# Antibody substitutions against human myomesin-3

The target is a fibronectin type-III domain of human myomesin-3: PPYDVRASEVRATSLVLQWEPPLYMGAGPVTGYHVSFQEEGSEQWKPVTPGPISGTHLRVSDLQPGKSYVFQVQAMNSAGLGQPSMPTDPVLLEDK

The starting antibody Fv, numbered sequentially along each chain, is: VH: EVQLVESGGGLVKPGGSLKLSCAASGFTFSDSWMSWVRQTPEKRLEWVAMIYEDGDSKYYPDSVKGRFTISRDNAKNTLYLQMSSLRSEDTAMYYCARFRQGQGLAYWGQGTLVTVSS VL: DIQMTQSPASQSASLGESVTITCLASQTVHQFVAWYQQKPGKSPQLLIYAANFLADGVPSRFSGSGSGTKFSFKISSLQAEDFVSYYCQQQFSRSWTFGGGTKLEIK

A model of the two together, with the target as the first chain:
Amino acid sequence: PPYDVRASEVRATSLVLQWEPPLYMGAGPVTGYHVSFQEEGSEQWKPVTPGPISGTHLRVSDLQPGKSYVFQVQAMNSAGLGQPSMPTDPVLLEDK
Amino acid sequence: EVQLVESGGGLVKPGGSLKLSCAASGFTFSDSWMSWVRQTPEKRLEWVAMIYEDGDSKYYPDSVKGRFTISRDNAKNTLYLQMSSLRSEDTAMYYCARFRQGQGLAYWGQGTLVTVSS
Amino acid sequence: DIQMTQSPASQSASLGESVTITCLASQTVHQFVAWYQQKPGKSPQLLIYAANFLADGVPSRFSGSGSGTKFSFKISSLQAEDFVSYYCQQQFSRSWTFGGGTKLEIK
């Protein structure tokens, strides 16, 4: 799975998420990543991206100020989606 | 409230060019992914282009790649679609659409009609 | 490209009935399927995302299910305003594709 998933550039309704590619590739090279989020206290994971992205960073938008969110990232290859990363610690949305 | 208003459609001959605009309001445009989706006269929906918030990452299906360019002006809250080498198959209603994170294409404009005929 | 085969192309039903629409993907799209409603003369409106989540403001009579290659969309207790067109869309691959649509007509 991807690792070192971390947030930066936190604004009132958005943040930048970054991660490292998985150390083990499995069935072949990574062809993309899927990012999911969860409001703190919720058990429900929702997709951030409508489809795979090719980079290892992403600006996540449409978040609510004053709320905390948890993120996870899955790598994709020719065999499909891999195991998700460790979730991040909760990230509080506030203007810096 | 989110508003997306397309303009720039019209009648154009095959091989011609046209630039569509989409004026956006009611959300932080500079943080949002944007897309163009078209609907043919046969009512088929076809994705046309997507652009990330920074304006550098752009994606197209093979059917329009090399002919269409999506772009954005974050200072003016405006999305564009530059179309060239137009074909009769490009005749459609063109919609500007905004991604809502977590939900995909949640907001759509009213569309602008492009007709390509001789 | 991943093909989305939507069926039926049209369906007749009466007020208060339930209907189910199906989309088959040519390869796995996991849970990444959206469903849209389109009223005549209007743009599409998102109803369901990620196979089974309701978009904001969508009545609970709409529901979705499925994963992998087979997806279902159901409208329970049909209302007059529901007799319009519906489309599925896969959002897993970078080349998004839509189903061919289903026109729902009042009997």

All structures and effects on binding are computational predictions, not measurements.

Mutant 1. Heavy-chain E53->H, in CDR-H2, leaves predicted binding about the same. Glutamate rests against target R59, whereas histidine only grazes it, and light-chain hydrogen bonds rearrange around target H34, P50 and G51. An acid beside R59 appears dispensable, but the starting design remains the incumbent.

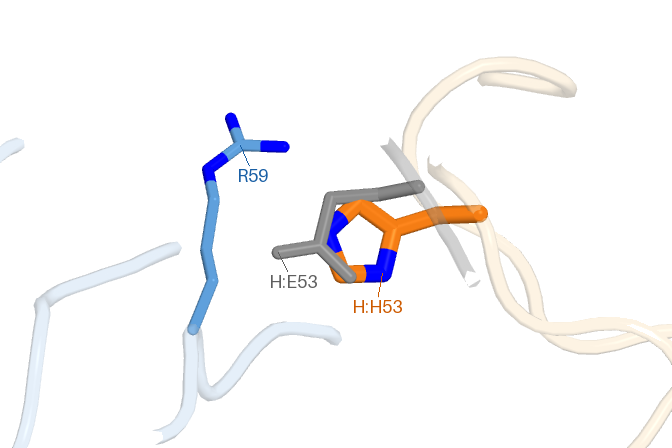
Heavy-chain E53->H beside target R59, with the old side chain gray, the new one orange and target residues blue. Each close-up shows one of several predicted models, with close polar atoms joined by dashes; the text follows the consensus of the predictions, so the two can differ.

Mutant 2. With heavy-chain S32->H and light-chain H30->W, predicted binding is stronger. In CDR-H1, histidine hydrogen-bonds to target S61, where serine had no steady partner. In CDR-L1, tryptophan trades target L81 for M76, A79 and G80, a largely nonpolar patch that plausibly suits a broad ring. Either substitution could be responsible, and both enter the incumbent.

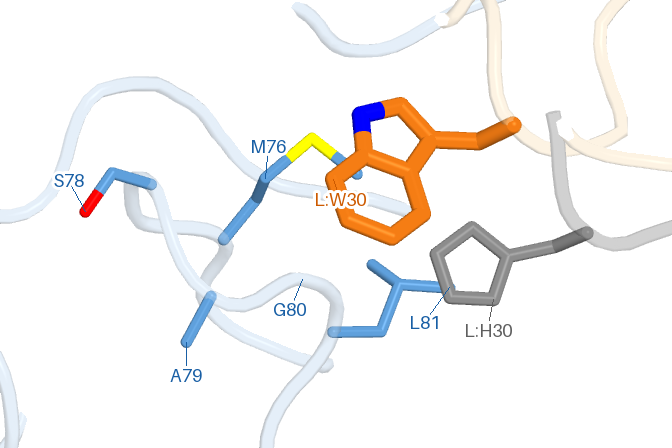
Light-chain H30->W with target M76, S78, A79, G80 and L81.

Mutant 3. Light-chain F92->V, in CDR-L3, weakens predicted binding. Phenylalanine lies against target P52 and M76, while valine loses M76 and hardly reaches P52. Being hydrophobic seems insufficient without the reach of a ring, and F92 stays.

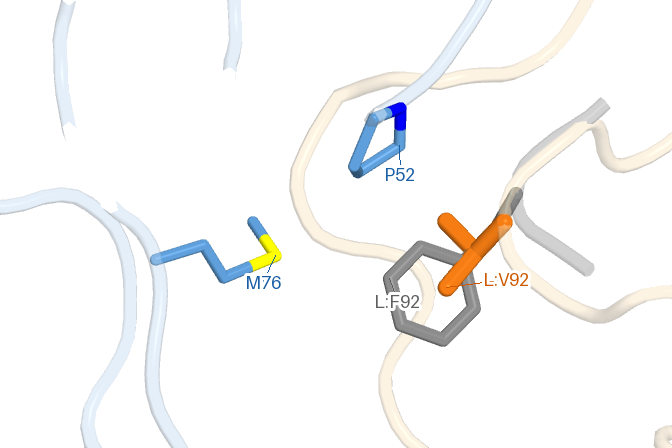
Light-chain F92->V with target P52 and M76.

Mutant 4. Heavy-chain R98->N and F99->R, both in CDR-H3, give weaker predicted binding. The short, neutral asparagine gives up a salt bridge to target D62, while arginine at 99 keeps the contact with target P50. Heavy-chain H32 also loses its hydrogen bond to target S61. The missing charge pair is a likely cause, though it is not tested alone. Neither substitution is kept.

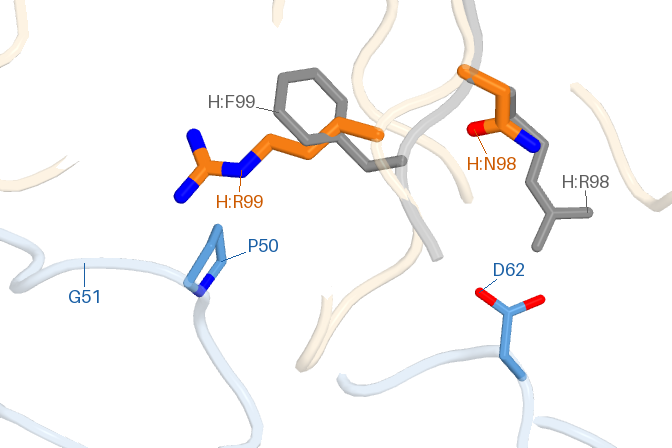
Heavy-chain R98->N and F99->R with target P50, G51 and D62.

Mutant 5. After heavy-chain G102->V, in CDR-H3, predicted binding is much weaker. The backbone hydrogen bond to target V48 survives and valine adds contact with target F37, so the contacts do not explain the drop. The loop may need glycine's small size or backbone freedom to sit comfortably. Glycine stays.

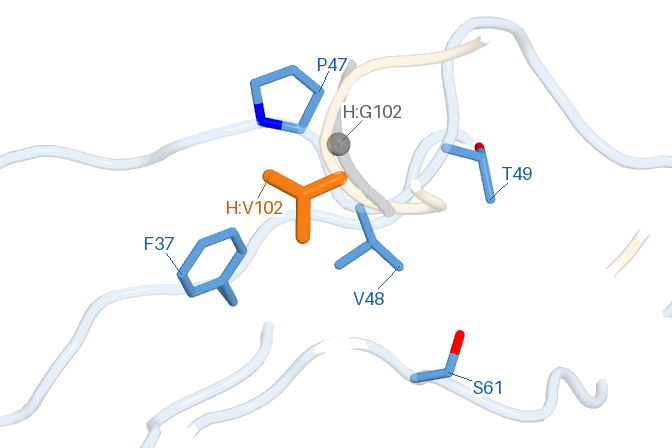
Heavy-chain G102->V with target F37, P47, V48, T49 and S61.

Mutant 6. Light-chain Q91->R, in CDR-L3, makes predicted binding stronger. Both residues lie against target P50, and no new contact accounts for the gain. Arginine's length or positive charge may help. R91 joins the incumbent.

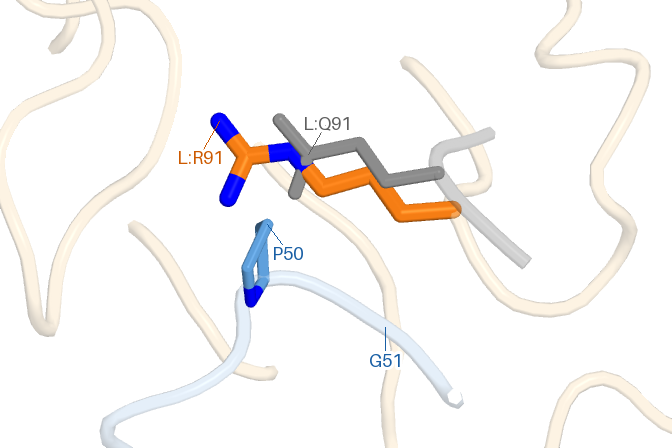
Light-chain Q91->R with target P50 and G51.

Mutant 7. Heavy-chain Y52->W and G55->E, together with light-chain F92->Y and R94->Q, strengthen predicted binding. In CDR-H2, the larger tryptophan settles against target I53, which tyrosine only brushed, and position 55 has no steady contact before or after. In CDR-L3, Y92 preserves the ring contacts with target P52 and M76, while Q94 gives up a hydrogen bond to target S54. Better nonpolar contact at I53 is a plausible but unisolated cause. All four are carried forward.

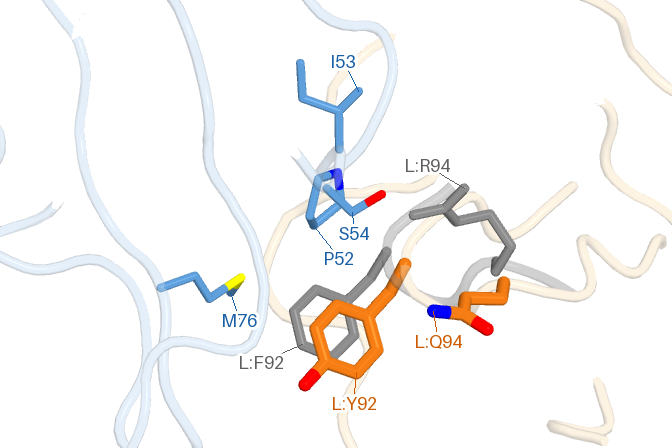
Light-chain F92->Y and R94->Q with target P52, I53, S54 and M76.

Mutant 8. For heavy-chain G104->L with light-chain S93->N, predicted binding is weaker. Leucine presses against target P50, which glycine scarcely met, and position 93 stays without a steady partner. Meanwhile, heavy-chain R100 loses its salt bridge to target D62, perhaps because added bulk shifts CDR-H3. The incumbent stands.

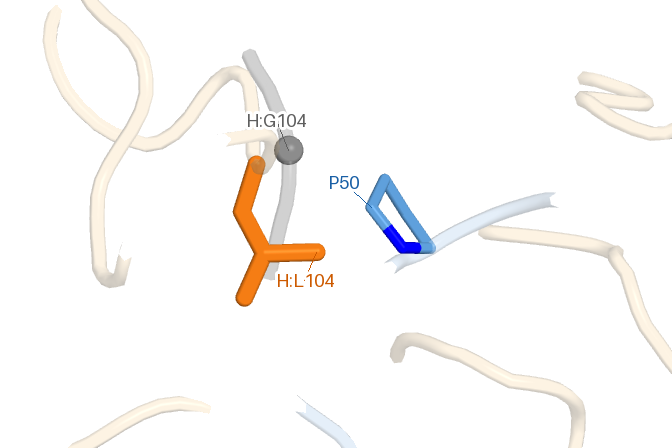
Heavy-chain G104->L beside target P50.

Mutant 9. Light-chain R91->E leaves predicted binding much weaker. Glutamate still touches target P50, but the bridge from heavy-chain R100 to target D62 disappears. Arginine, glutamine and glutamate fare in that order at position 91, suggesting a preference for positive charge even without a direct salt bridge. R91 is retained.

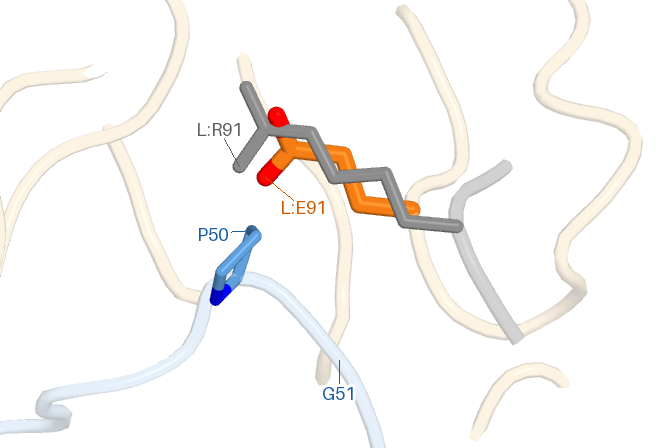
Light-chain R91->E with target P50 and G51.

Mutant 10. Heavy-chain D56->I and F99->H yield stronger predicted binding. Position 56, in CDR-H2, has no steady target contact in either form. Histidine at 99 only skims target P50 and D62, and light-chain W96 now lies against P50. The smaller ring may make room for that tryptophan, though the contacts offer no firm explanation. The pair becomes part of the incumbent.

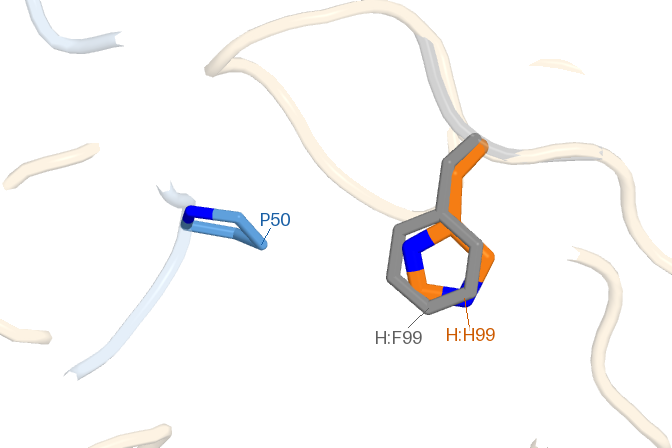
Heavy-chain F99->H beside target P50.

Mutant 11. Combining heavy-chain G102->S with light-chain F32->K, Y49->D and F53->K makes predicted binding far weaker. The complex cannot be placed reliably, so the new contacts are unknown. In the incumbent, light-chain F32 covers target H34, G51, P52 and M76, Y49 meets P47, and F53 meets K46 and P47. Replacing these rings with charges probably suits that surface poorly, and losing the glycine may also matter. All are discarded.

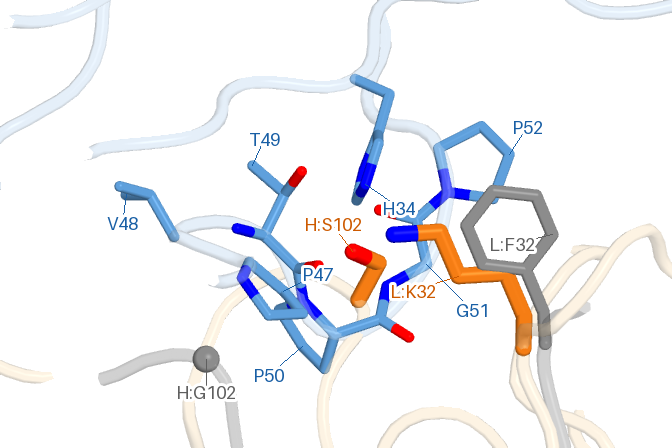
Light-chain F32->K and heavy-chain G102->S, laid onto the earlier design's pose, with target H34 and P47 through P52.

Mutant 12. Light-chain Y49->I, in the framework next to CDR-L2, sharply weakens predicted binding. Isoleucine still touches target P47, but heavy-chain R100 loses its salt bridge to target D62 and Q101 loses side-chain contact with it too. The flat tyrosine may support CDR-H3 in a way that a branched side chain cannot. Y49 stays.

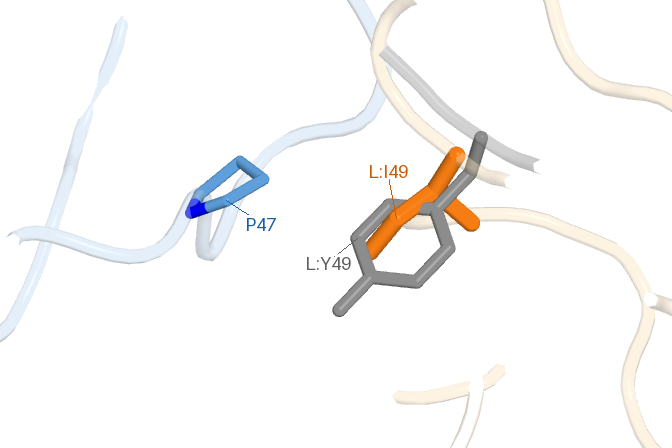
Light-chain Y49->I beside target P47.

Mutant 13. With heavy-chain W52->M and G102->V plus light-chain R91->G and Y92->W, predicted binding is far weaker. Methionine loses target I53 and L58, G91 only skims P50 through P52, and W92 keeps P52 and M76. V102 touches target F37, P47 and V48, while heavy-chain R100 again loses its bridge to D62. G102->V was very costly alone, so the others cannot be judged separately. None is kept.

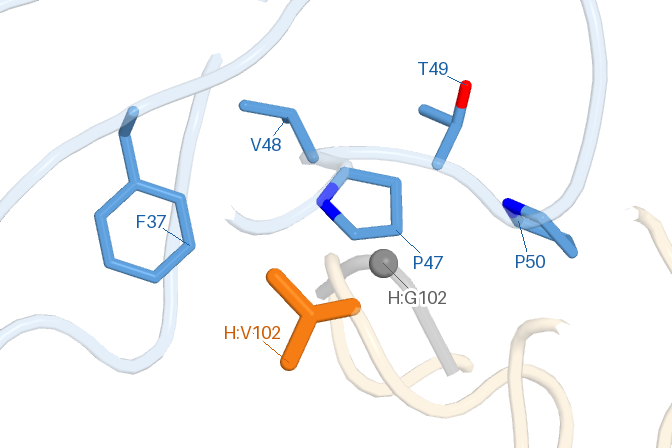
Heavy-chain G102->V with target F37 and P47 through P50.

Mutant 14. Heavy-chain D31->E and G104->I, with light-chain F32->M and W96->L, give much weaker predicted binding. No dependable arrangement of the complex emerges. The incumbent's heavy-chain D31 forms a salt bridge with target R11, hydrogen-bonds to S14 and touches R59, a geometry that a longer acid might upset. The mutant also adds bulk near target P50 and removes the rings covering P50 and P52. Blame cannot be assigned, and the incumbent is unchanged.

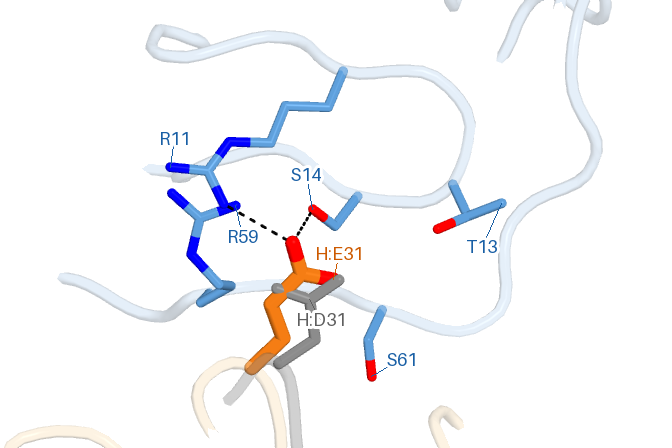
Heavy-chain D31->E with target R11, T13, S14, R59 and S61.

Mutant 15. Light-chain F32->I and Q94->P weaken predicted binding greatly, and the docking is too uncertain to read contacts from. Isoleucine may fail to cover the patch from target H34 to M76 as phenylalanine does. Q94 only brushed target S54, but proline could distort CDR-L3. Both are dropped.

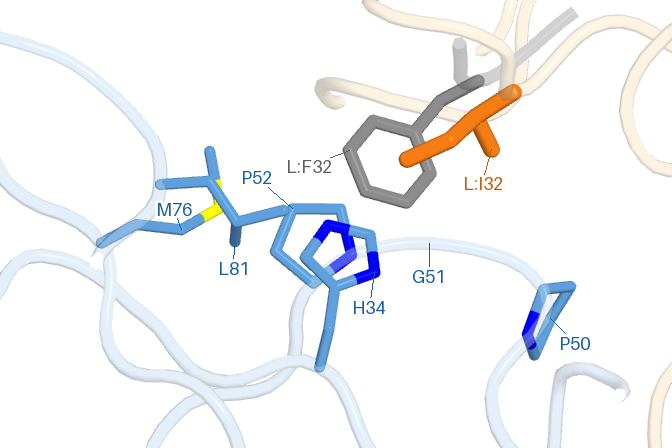
Light-chain F32->I with target H34, P50, G51, P52, M76 and L81.

Mutant 16. Under heavy-chain G102->Y and light-chain Y92->F, predicted binding is much weaker. Tyrosine at 102 touches target V48 but loses the backbone hydrogen bond to it, and light-chain F32 and W96 lose target M76 and P50, respectively. F92 keeps P52 and M76 and served in earlier incumbents, so the bulk at 102 is the likelier cause. Neither is adopted.

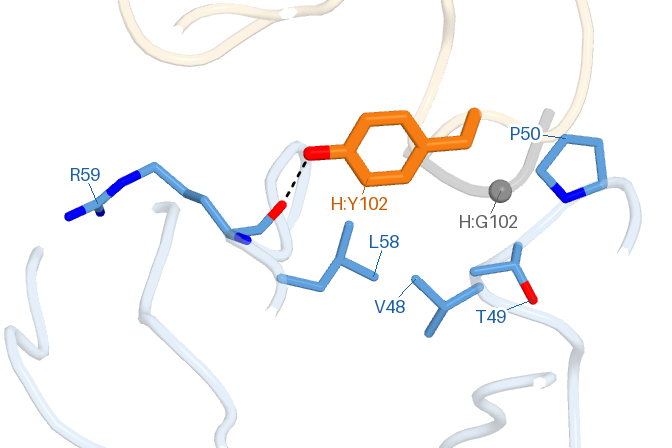
Heavy-chain G102->Y, with the old binder laid onto the new pose, near target V48, T49, P50, L58 and R59.

The best design is mutant 10, with far stronger predicted binding than the start and a confidently modelled interface. It carries heavy-chain S32->H, Y52->W, G55->E, D56->I and F99->H, and light-chain H30->W, Q91->R, F92->Y and R94->Q.

Its sequence is: VH: EVQLVESGGGLVKPGGSLKLSCAASGFTFSDHWMSWVRQTPEKRLEWVAMIWEDEISKYYPDSVKGRFTISRDNAKNTLYLQMSSLRSEDTAMYYCARHRQGQGLAYWGQGTLVTVSS VL: DIQMTQSPASQSASLGESVTITCLASQTVWQFVAWYQQKPGKSPQLLIYAANFLADGVPSRFSGSGSGTKFSFKISSLQAEDFVSYYCQQRYSQSWTFGGGTKLEIK

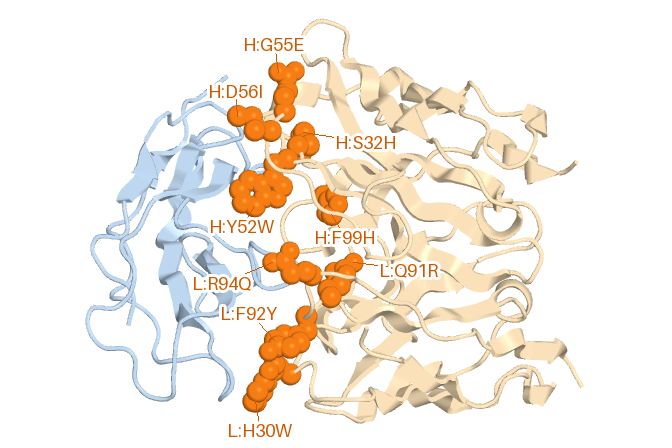
The final complex, with the target pale blue, the binder pale orange and side chains that differ from the start as orange spheres.

The predictions favor aromatic cover for this target's proline-rich loop and nearby nonpolar surface. Light-chain Y49 and F53 meet target P47, heavy-chain W33 and light-chain W96 meet P50, and heavy-chain W52 meets I53 and L58. Light-chain W30, F32 and Y92 gather around target M76, with the latter two also covering P52.

The favored polar contacts are heavy-chain R98 and R100 with target D62, Q101 along V60 to D62, H32 with S61, and D31 with R11 and S14. Arginine is preferred at light-chain 91, and glycine at heavy-chain 102, whose backbone bonds to target V48.

The predictions argue against enlarging heavy-chain G102, placing an acid at light-chain 91, or using branched aliphatic residues at light-chain 49 or 92. Replacing light-chain F32 or enlarging heavy-chain G104 also looks risky, though these are seen only in combinations. Added contact is not enough on its own, and every mutant that loses a salt bridge to target D62 has weaker predicted binding.